Engineer: The target is an HPr-rel-A system PqqD family peptide chaperone from Betaproteobacteria: MPIPPDLMPRRAADLEIRDVPEGFVVYDPARDRLHVLNGSATFVLECCDGATRVDELPALLAAAFRLDANPVAEVDACLERLMTEGLLVDAGASART

The starting binder is a nanobody, numbered sequentially along its chain: EVKLVESGGGLVQPGGSLRLSCAASGSIFSFYIMGWYRQTPGKQRDLVADISRSGGTLYGDSVKGRFTISRDNTKNTVYLQMNSLKPEDTAVYYCYGDVDFWDSYWGQGTQVTVSS

Structure prediction before any mutation:
Amino acid sequence: MPIPPDLMPRRAADLEIRDVPEGFVVYDPARDRLHVLNGSATFVLECCDGATRVDELPALLAAAFRLDANPVAEVDACLERLMTEGLLVDAGASART
Amino acid sequence: EVKLVESGGGLVQPGGSLRLSCAASGSIFSFYIMGWYRQTPGKQRDLVADISRSGGTLYGDSVKGRFTISRDNTKNTVYLQMNSLKPEDTAVYYCYGDVDFWDSYWGQGTQVTVSS
């Protein structure tokens, strides 16, 4: 299922996040689940503030991880995983300009 | 099964040098990031260095100018040249690789000891 390029995802409400050197440890009380994110998944979660478009993320990741090409497919897969796990939500349903 | 295997650790005197290697084996995709963390007992892991498949490097502040990271993408191997070693560089050094912005792999660690 393709993610719309103009979607502006945001973190699910009420996540409990701990910042450790390897990335975030995220407790999701709504699902009673604990997630351990690596550095790149952590960065994707941090960028998704409800005001950043999906199509902006590949360039942000390329800069942060010093890549010479935008990692479009990898970002899309990471976003799909974060949404499937319930850590990101569609801000289009909850966003207000 | 992807495995990361470190080599090159050991005992060295202050001011000496070591070269660490880490090779990925198994069914291997290109790693976006390969790198090294280190850990002393009772402390959190610290980033030592990492390198993207495009060659972009990042170093921890305590090792800049003394350590050099490099990689050979055709072998999925990362190297750490450690020069001007100090006792505070003593740690277990762990290789890691980030494959697909979700899955990461870690080596078993190799001991580096800097002692007179």

Where does it sit?

Analyst: Every structure and binding change here is computed, not measured. The binder's CDR3 places F101 and W102 against a largely hydrophobic surface that includes target L37, A41, L61, V75, C78 and L82. CDR1 and CDR2 meet the target loop around F65 to D68, while the framework reaches target P21 and E22.

Engineer: The first candidate combines G56D, W102Q and S104R. Is its binding stronger or weaker?

Analyst: Far weaker, the prediction says, with no reliable pose. In the parent sequence, W102 lies against target L37, A41, R81 and L82, G56 in CDR2 hydrogen-bonds through its backbone to target R66, and S104 grazes target N38. Trading a large aromatic ring for polar glutamine could be costly, but the three effects cannot be separated.

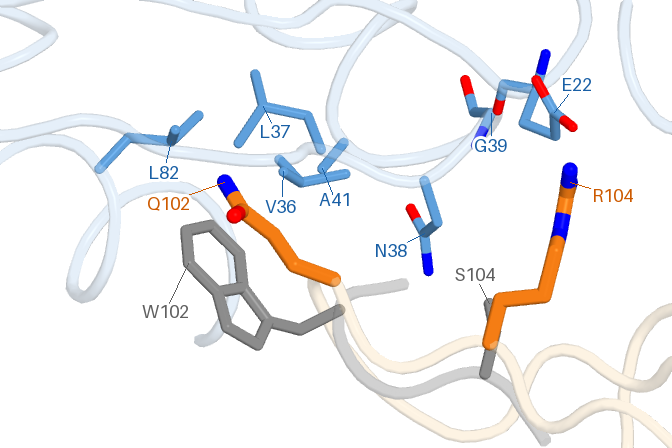
W102Q and S104R on the parent's pose near target L37, N38 and L82, with old side chains gray, new ones orange and target residues blue. In every panel, a dashed line is a polar contact in that particular model; a bond that most other predictions lack is treated as absent in the text.

Engineer: Do I33M, R53L and G56W together improve recognition of the target?

Analyst: No, predicted recognition worsens sharply, again without a dependable pose. The parent's I33, in CDR1, rests on target F65, and R53, in CDR2, just reaches target E74. Removing that positive charge or crowding position 56 might hurt, though neither is tested alone.

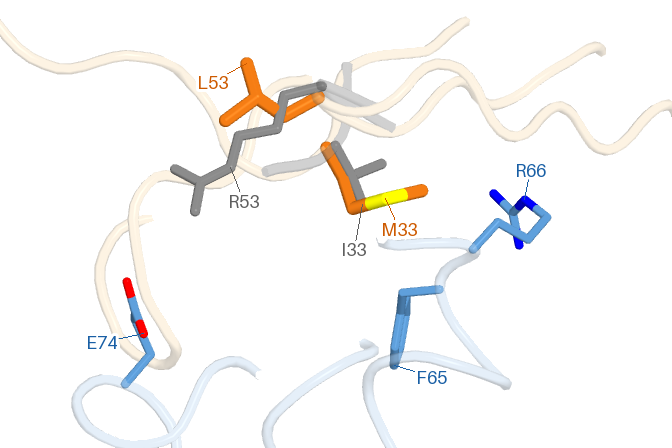
R53L and I33M on the parent's pose, with target F65, R66 and E74.

Engineer: Is the D103H variant a weaker or stronger partner?

Analyst: Stronger, according to the prediction, so it becomes the parent sequence. In CDR3, D103 only brushes target N38, while histidine brushes both N38 and R81. Binder W102 also loses its backbone hydrogen bond to N38, so the contacts do not readily explain the gain.

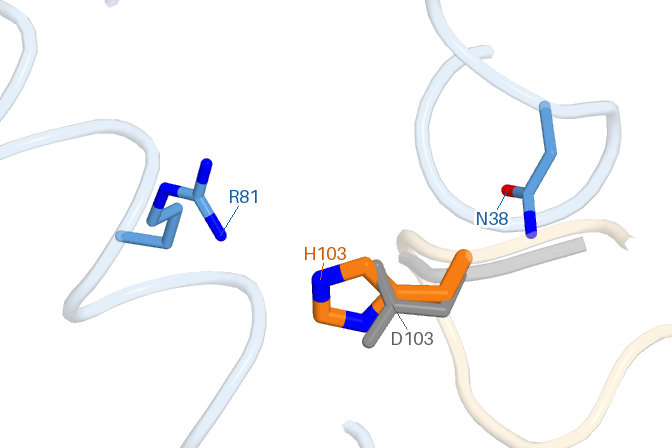
D103H beside target N38 and R81.

Engineer: Could F29S, Y32I and L58Y together boost binding?

Analyst: Yes, a boost is predicted, and all three carry forward. In CDR1, position 29 has no lasting contact either way. Y32 lies against target S40, F65 and L67, hydrogen-bonding to S40, whereas isoleucine sits against L67 and E74. In CDR2, Y58 touches target R66 more lightly than leucine does. Binder D98 gains hydrogen bonds to target N38 and S40, and binder T57 a backbone bond to R66, though some contacts elsewhere go. This candidate alone cannot apportion the credit.

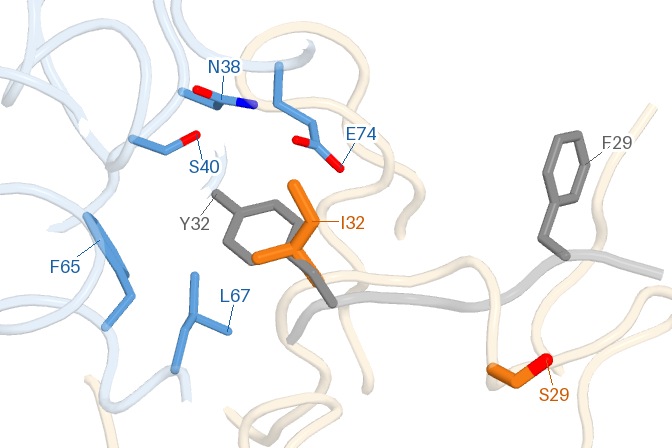
Y32I and F29S, with target S40, F65, L67 and E74.

Engineer: Is the reversal I32Y predicted to give the better binder?

Analyst: No, it is predicted worse, so isoleucine stays. Tyrosine only skims target L67 and misses E74. Binder I33 leaves target F65, and binder D98 loses its hydrogen bonds to N38 and S40. This isolates position 32 and suggests that the smaller side chain lets its neighbours settle better.

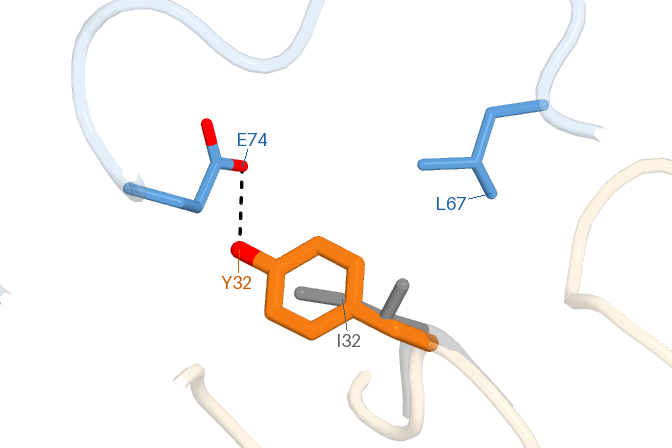
I32Y near target L67 and E74.

Engineer: Pick the word for S54W's binding: stronger or weaker?

Analyst: Weaker, as modelled. S54 in CDR2 nestles against target L67 and D68 and hydrogen-bonds to the D68 backbone. Tryptophan extends to target A69 but gives up that bond, and binder S52 loses its bond to the R66 backbone. Other contacts appear, yet the bulky ring seems to disturb the fit.

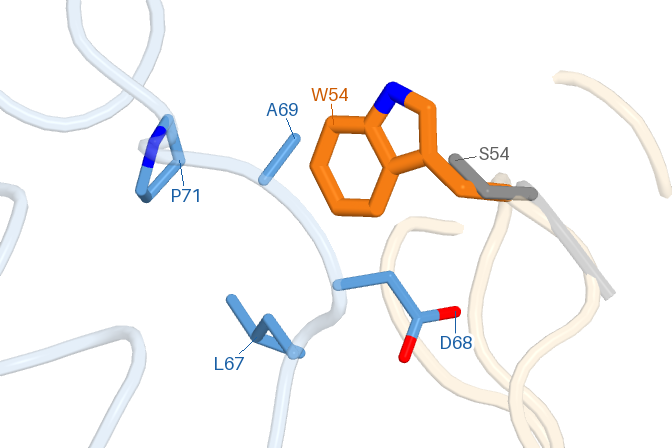
S54W with target L67, D68 and A69, the old binder laid onto the new pose.

Engineer: Does S54H confer improved recognition?

Analyst: No, computed recognition worsens, and serine stays. Histidine keeps both the packing and the bond to the target D68 backbone, and only framework Y37's contact with target E22 disappears. That explains little, although both replacements fit a preference for a small residue at 54.

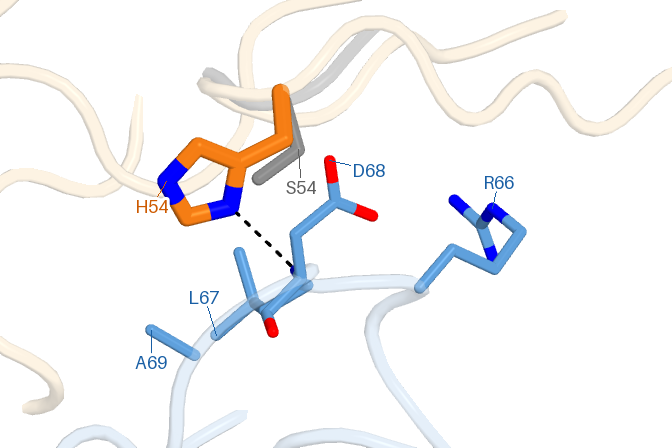
S54H beside target R66, L67, D68 and A69.

Engineer: With D98N, W102F and H103G, is the binder a weaker or stronger partner?

Analyst: Much weaker in the prediction, which finds no convincing pose. The parent's D98 hydrogen-bonds to target N38 and S40, W102 covers target L37, A41, C78, R81 and L82, and H103 lightly meets N38 and R81. CDR3 loses a charge, some aromatic surface and a side chain at once, and any of these could matter.

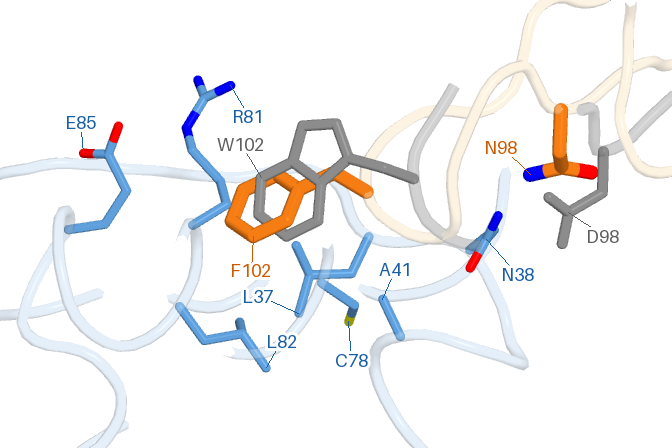
W102F and D98N, with target L37, N38, C78, R81 and L82.

Engineer: Could S104D boost binding?

Analyst: No, binding is expected to stay about level, and the parent sequence is kept. Serine at this CDR3 position hydrogen-bonds to target N38, while aspartate simply rests against it. That particular bond appears dispensable.

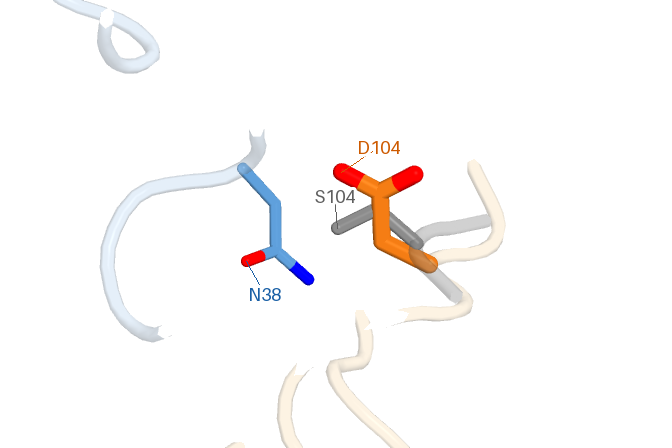
S104D next to target N38.

Engineer: Is a candidate with D50P, G56A and F101M predicted to be the better binder?

Analyst: No, it is predicted far worse and has no trustworthy pose. In the parent, D50 in CDR2 forms a salt bridge with target R66, G56 lies at the edge of R66, and F101 meets target S40, L61, P71, E74, V75 and C78. Proline removes the charge and may distort the backbone, but the other substitutions could contribute.

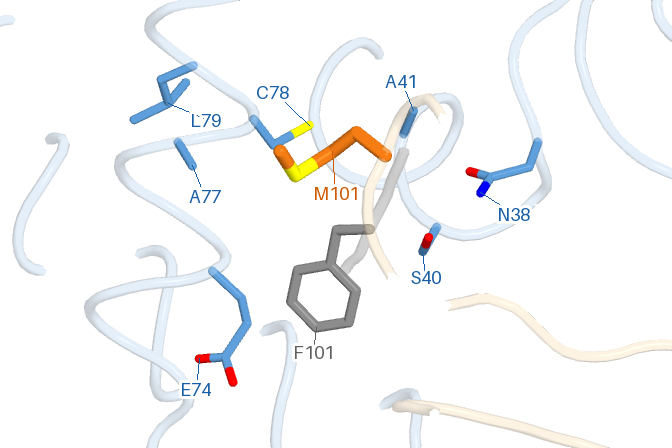
F101M on the parent's pose, with target S40, A41, E74 and C78.

Engineer: Which describes V99P's binding, stronger or weaker?

Analyst: Stronger, by the prediction, and it joins the parent sequence. Neither residue keeps contact with the target. Nearby, binder F101 gains target F65 and loses C78, while a hydrogen bond to target N38 appears from binder H103's backbone and disappears from S104. Proline restricts backbone motion, so it may hold CDR3 in a useful shape.

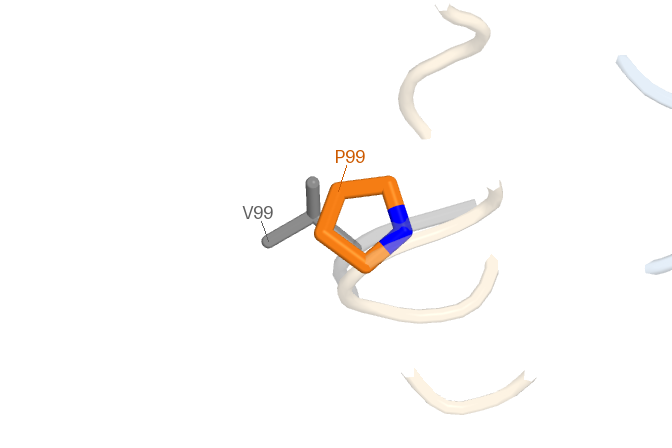
V99P, with no target residue close enough to draw.

Engineer: Does F101I confer improved recognition?

Analyst: Yes, modelled recognition improves, and isoleucine is carried forward. Like phenylalanine, it contacts target S40, L61, E74 and V75, but it exchanges F65 and P71 for A41 and C78. Framework Y37 gains target P21 and E22, although binder W102 loses A41 and C78 and binder D98 its bond to S40. A compact, branched hydrophobe may fit better between these helices.

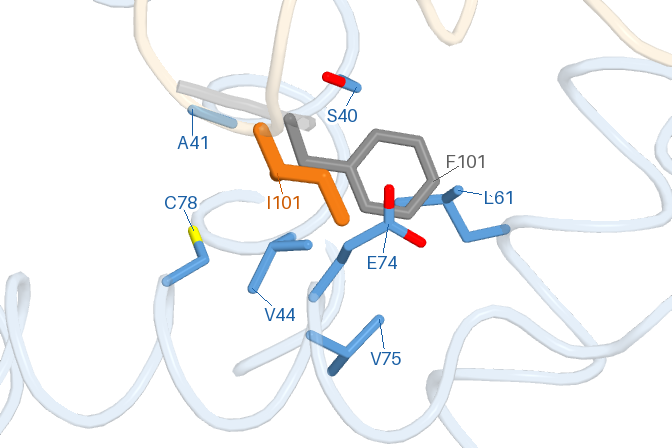
F101I among target S40, A41, L61, E74, V75 and C78.

Engineer: Is the D50N variant a weaker or stronger partner?

Analyst: Far weaker, the computation indicates. Aspartate's salt bridge with target R66 becomes a neutral hydrogen bond, and binder Y37 loses target P21 and E22, though binder R45 and W106 pick up P21. Since asparagine is nearly the same size, the negative charge is probably what counts.

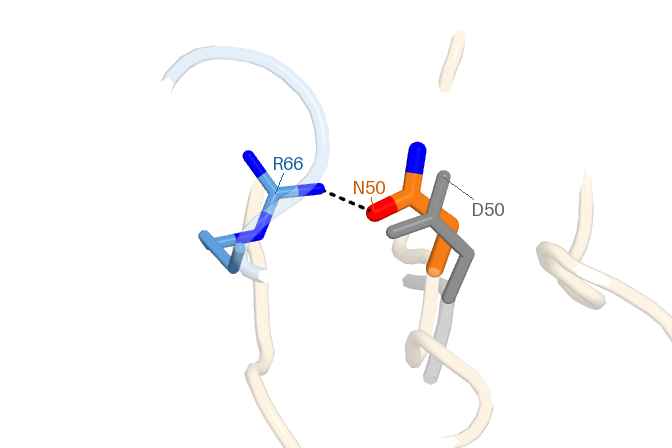
D50N facing target R66.

Engineer: Could I101Q boost binding?

Analyst: No, a steep drop is predicted, with no credible pose. Isoleucine occupies a pocket lined partly by target A41, L61, V75 and C78. A polar amide would presumably shed water there without finding enough hydrogen-bond partners.

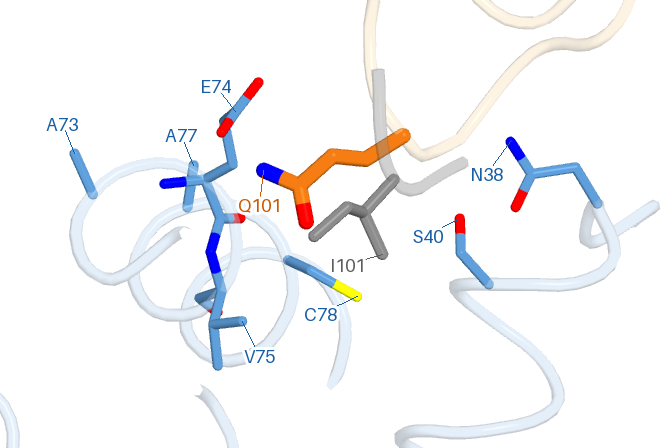
I101Q on the parent's pose, near target S40, E74, V75 and C78.

Engineer: Is the I101M variant predicted to be the better binder?

Analyst: No, predicted worse, though less so than with glutamine. Methionine keeps isoleucine's contacts except target A41. Binder D100 gains a salt bridge with target R81, among other additions, but binder I32 loses target L67 and Y37 loses P21. Hydrophobicity alone seems insufficient, and the flexible, unbranched chain may fit less well. Isoleucine stays.

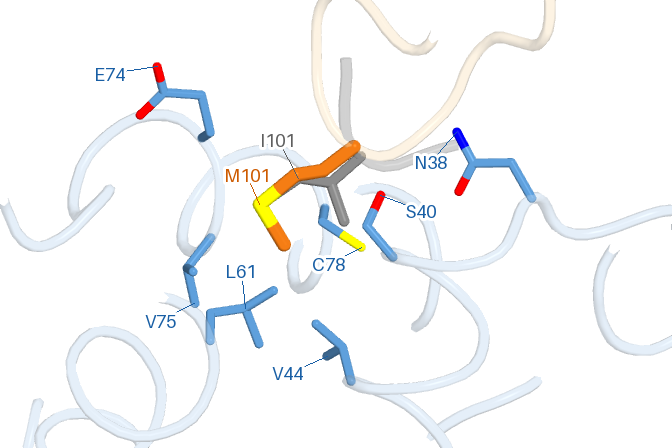
I101M among target S40, L61, E74, V75 and C78.

Engineer: Stronger or weaker: which word fits G56S?

Analyst: Weaker, in the prediction, so glycine remains. Serine keeps the backbone hydrogen bond to target R66 and adds another bond and some packing there, but binder Y37 loses target P21 and E22. Glycine may permit a CDR2 shape that suits the whole interface. That would fit the candidates with aspartate, tryptophan or alanine here, although each carries other substitutions.

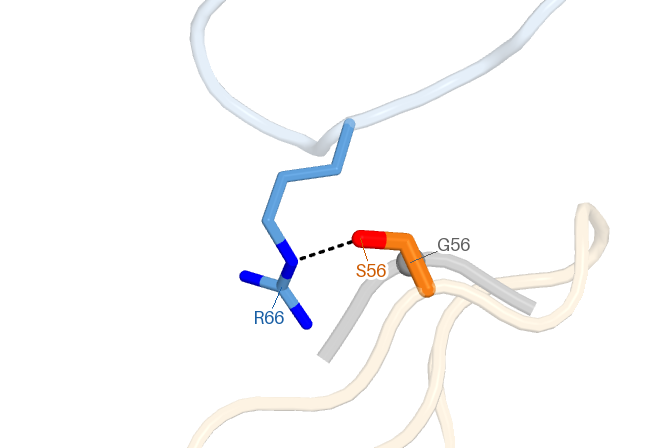
G56S beside target R66.

Engineer: Do I32N, D50L and S52R together improve recognition?

Analyst: No, predicted recognition falls greatly, and no pose is well defined. The parent's I32 leans on target L67, D50 pairs with target R66, and S52 hydrogen-bonds to the R66 backbone. Removing an acid and adding an arginine near R66 could be unfavorable, consistent with D50N, but the individual shares are unknown.

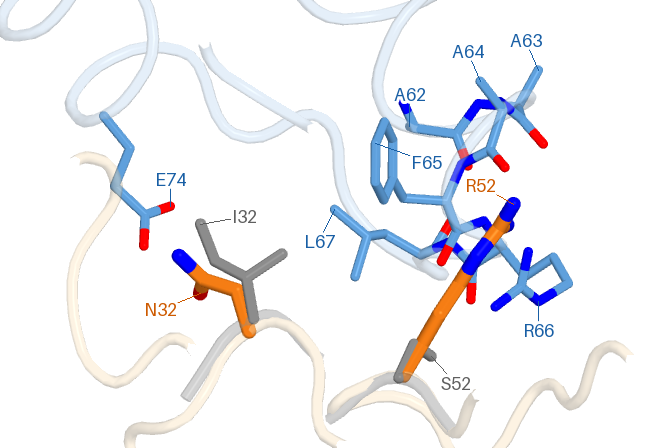
S52R and I32N on the parent's pose, with target F65, R66, L67 and E74.

Engineer: Is the D98T variant a weaker or stronger partner?

Analyst: Much weaker, as computed, with no settled pose. D98 in CDR3 both touches target N38 and hydrogen-bonds to it. Threonine is uncharged and branches close to the backbone, so it may be unable to reproduce that interaction or support the same loop shape.

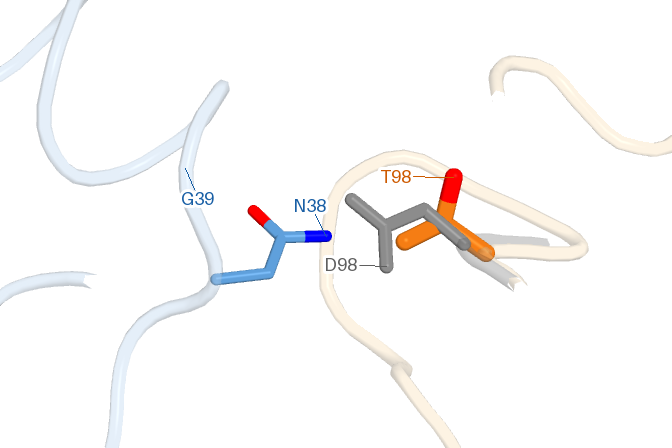
D98T on the parent's pose, near target N38 and G39.

Engineer: Which design comes out best overall?

Analyst: The one carrying F29S, Y32I, L58Y, V99P, F101I and D103H, which has a confidently modelled interface and is predicted to bind far better than the start: EVKLVESGGGLVQPGGSLRLSCAASGSISSFIIMGWYRQTPGKQRDLVADISRSGGTYYGDSVKGRFTISRDNTKNTVYLQMNSLKPEDTAVYYCYGDPDIWHSYWGQGTQVTVSS

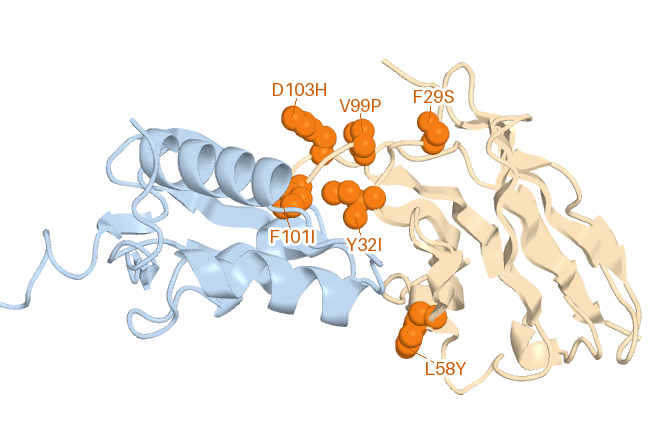
The final complex, with the target pale blue, the binder pale orange and side chains that differ from the start as orange spheres.

Engineer: What does this target want from a binder?

Analyst: The predictions favor a hydrophobic CDR3 tip with polar anchors around it. Binder position 101 does best with isoleucine in the pocket by target A41, L61, V75 and C78. W102 covers target L37, R81 and L82, though it is never changed alone. Target N38 takes hydrogen bonds from binder D98 and the CDR3 backbone, with proline favored at 99 and histidine at 103.

At the target loop, the predictions favor a negative charge at binder 50 opposite R66, serine at 54, glycine at 56 and isoleucine over tyrosine at 32. Binder R53 pairs with target E74, and framework Y37 and R45 hold the target's P21 and E22 loop. They argue against neutralizing D50, putting threonine at 98, using glutamine or methionine at 101, and enlarging 54 or 56, even when that adds local contacts.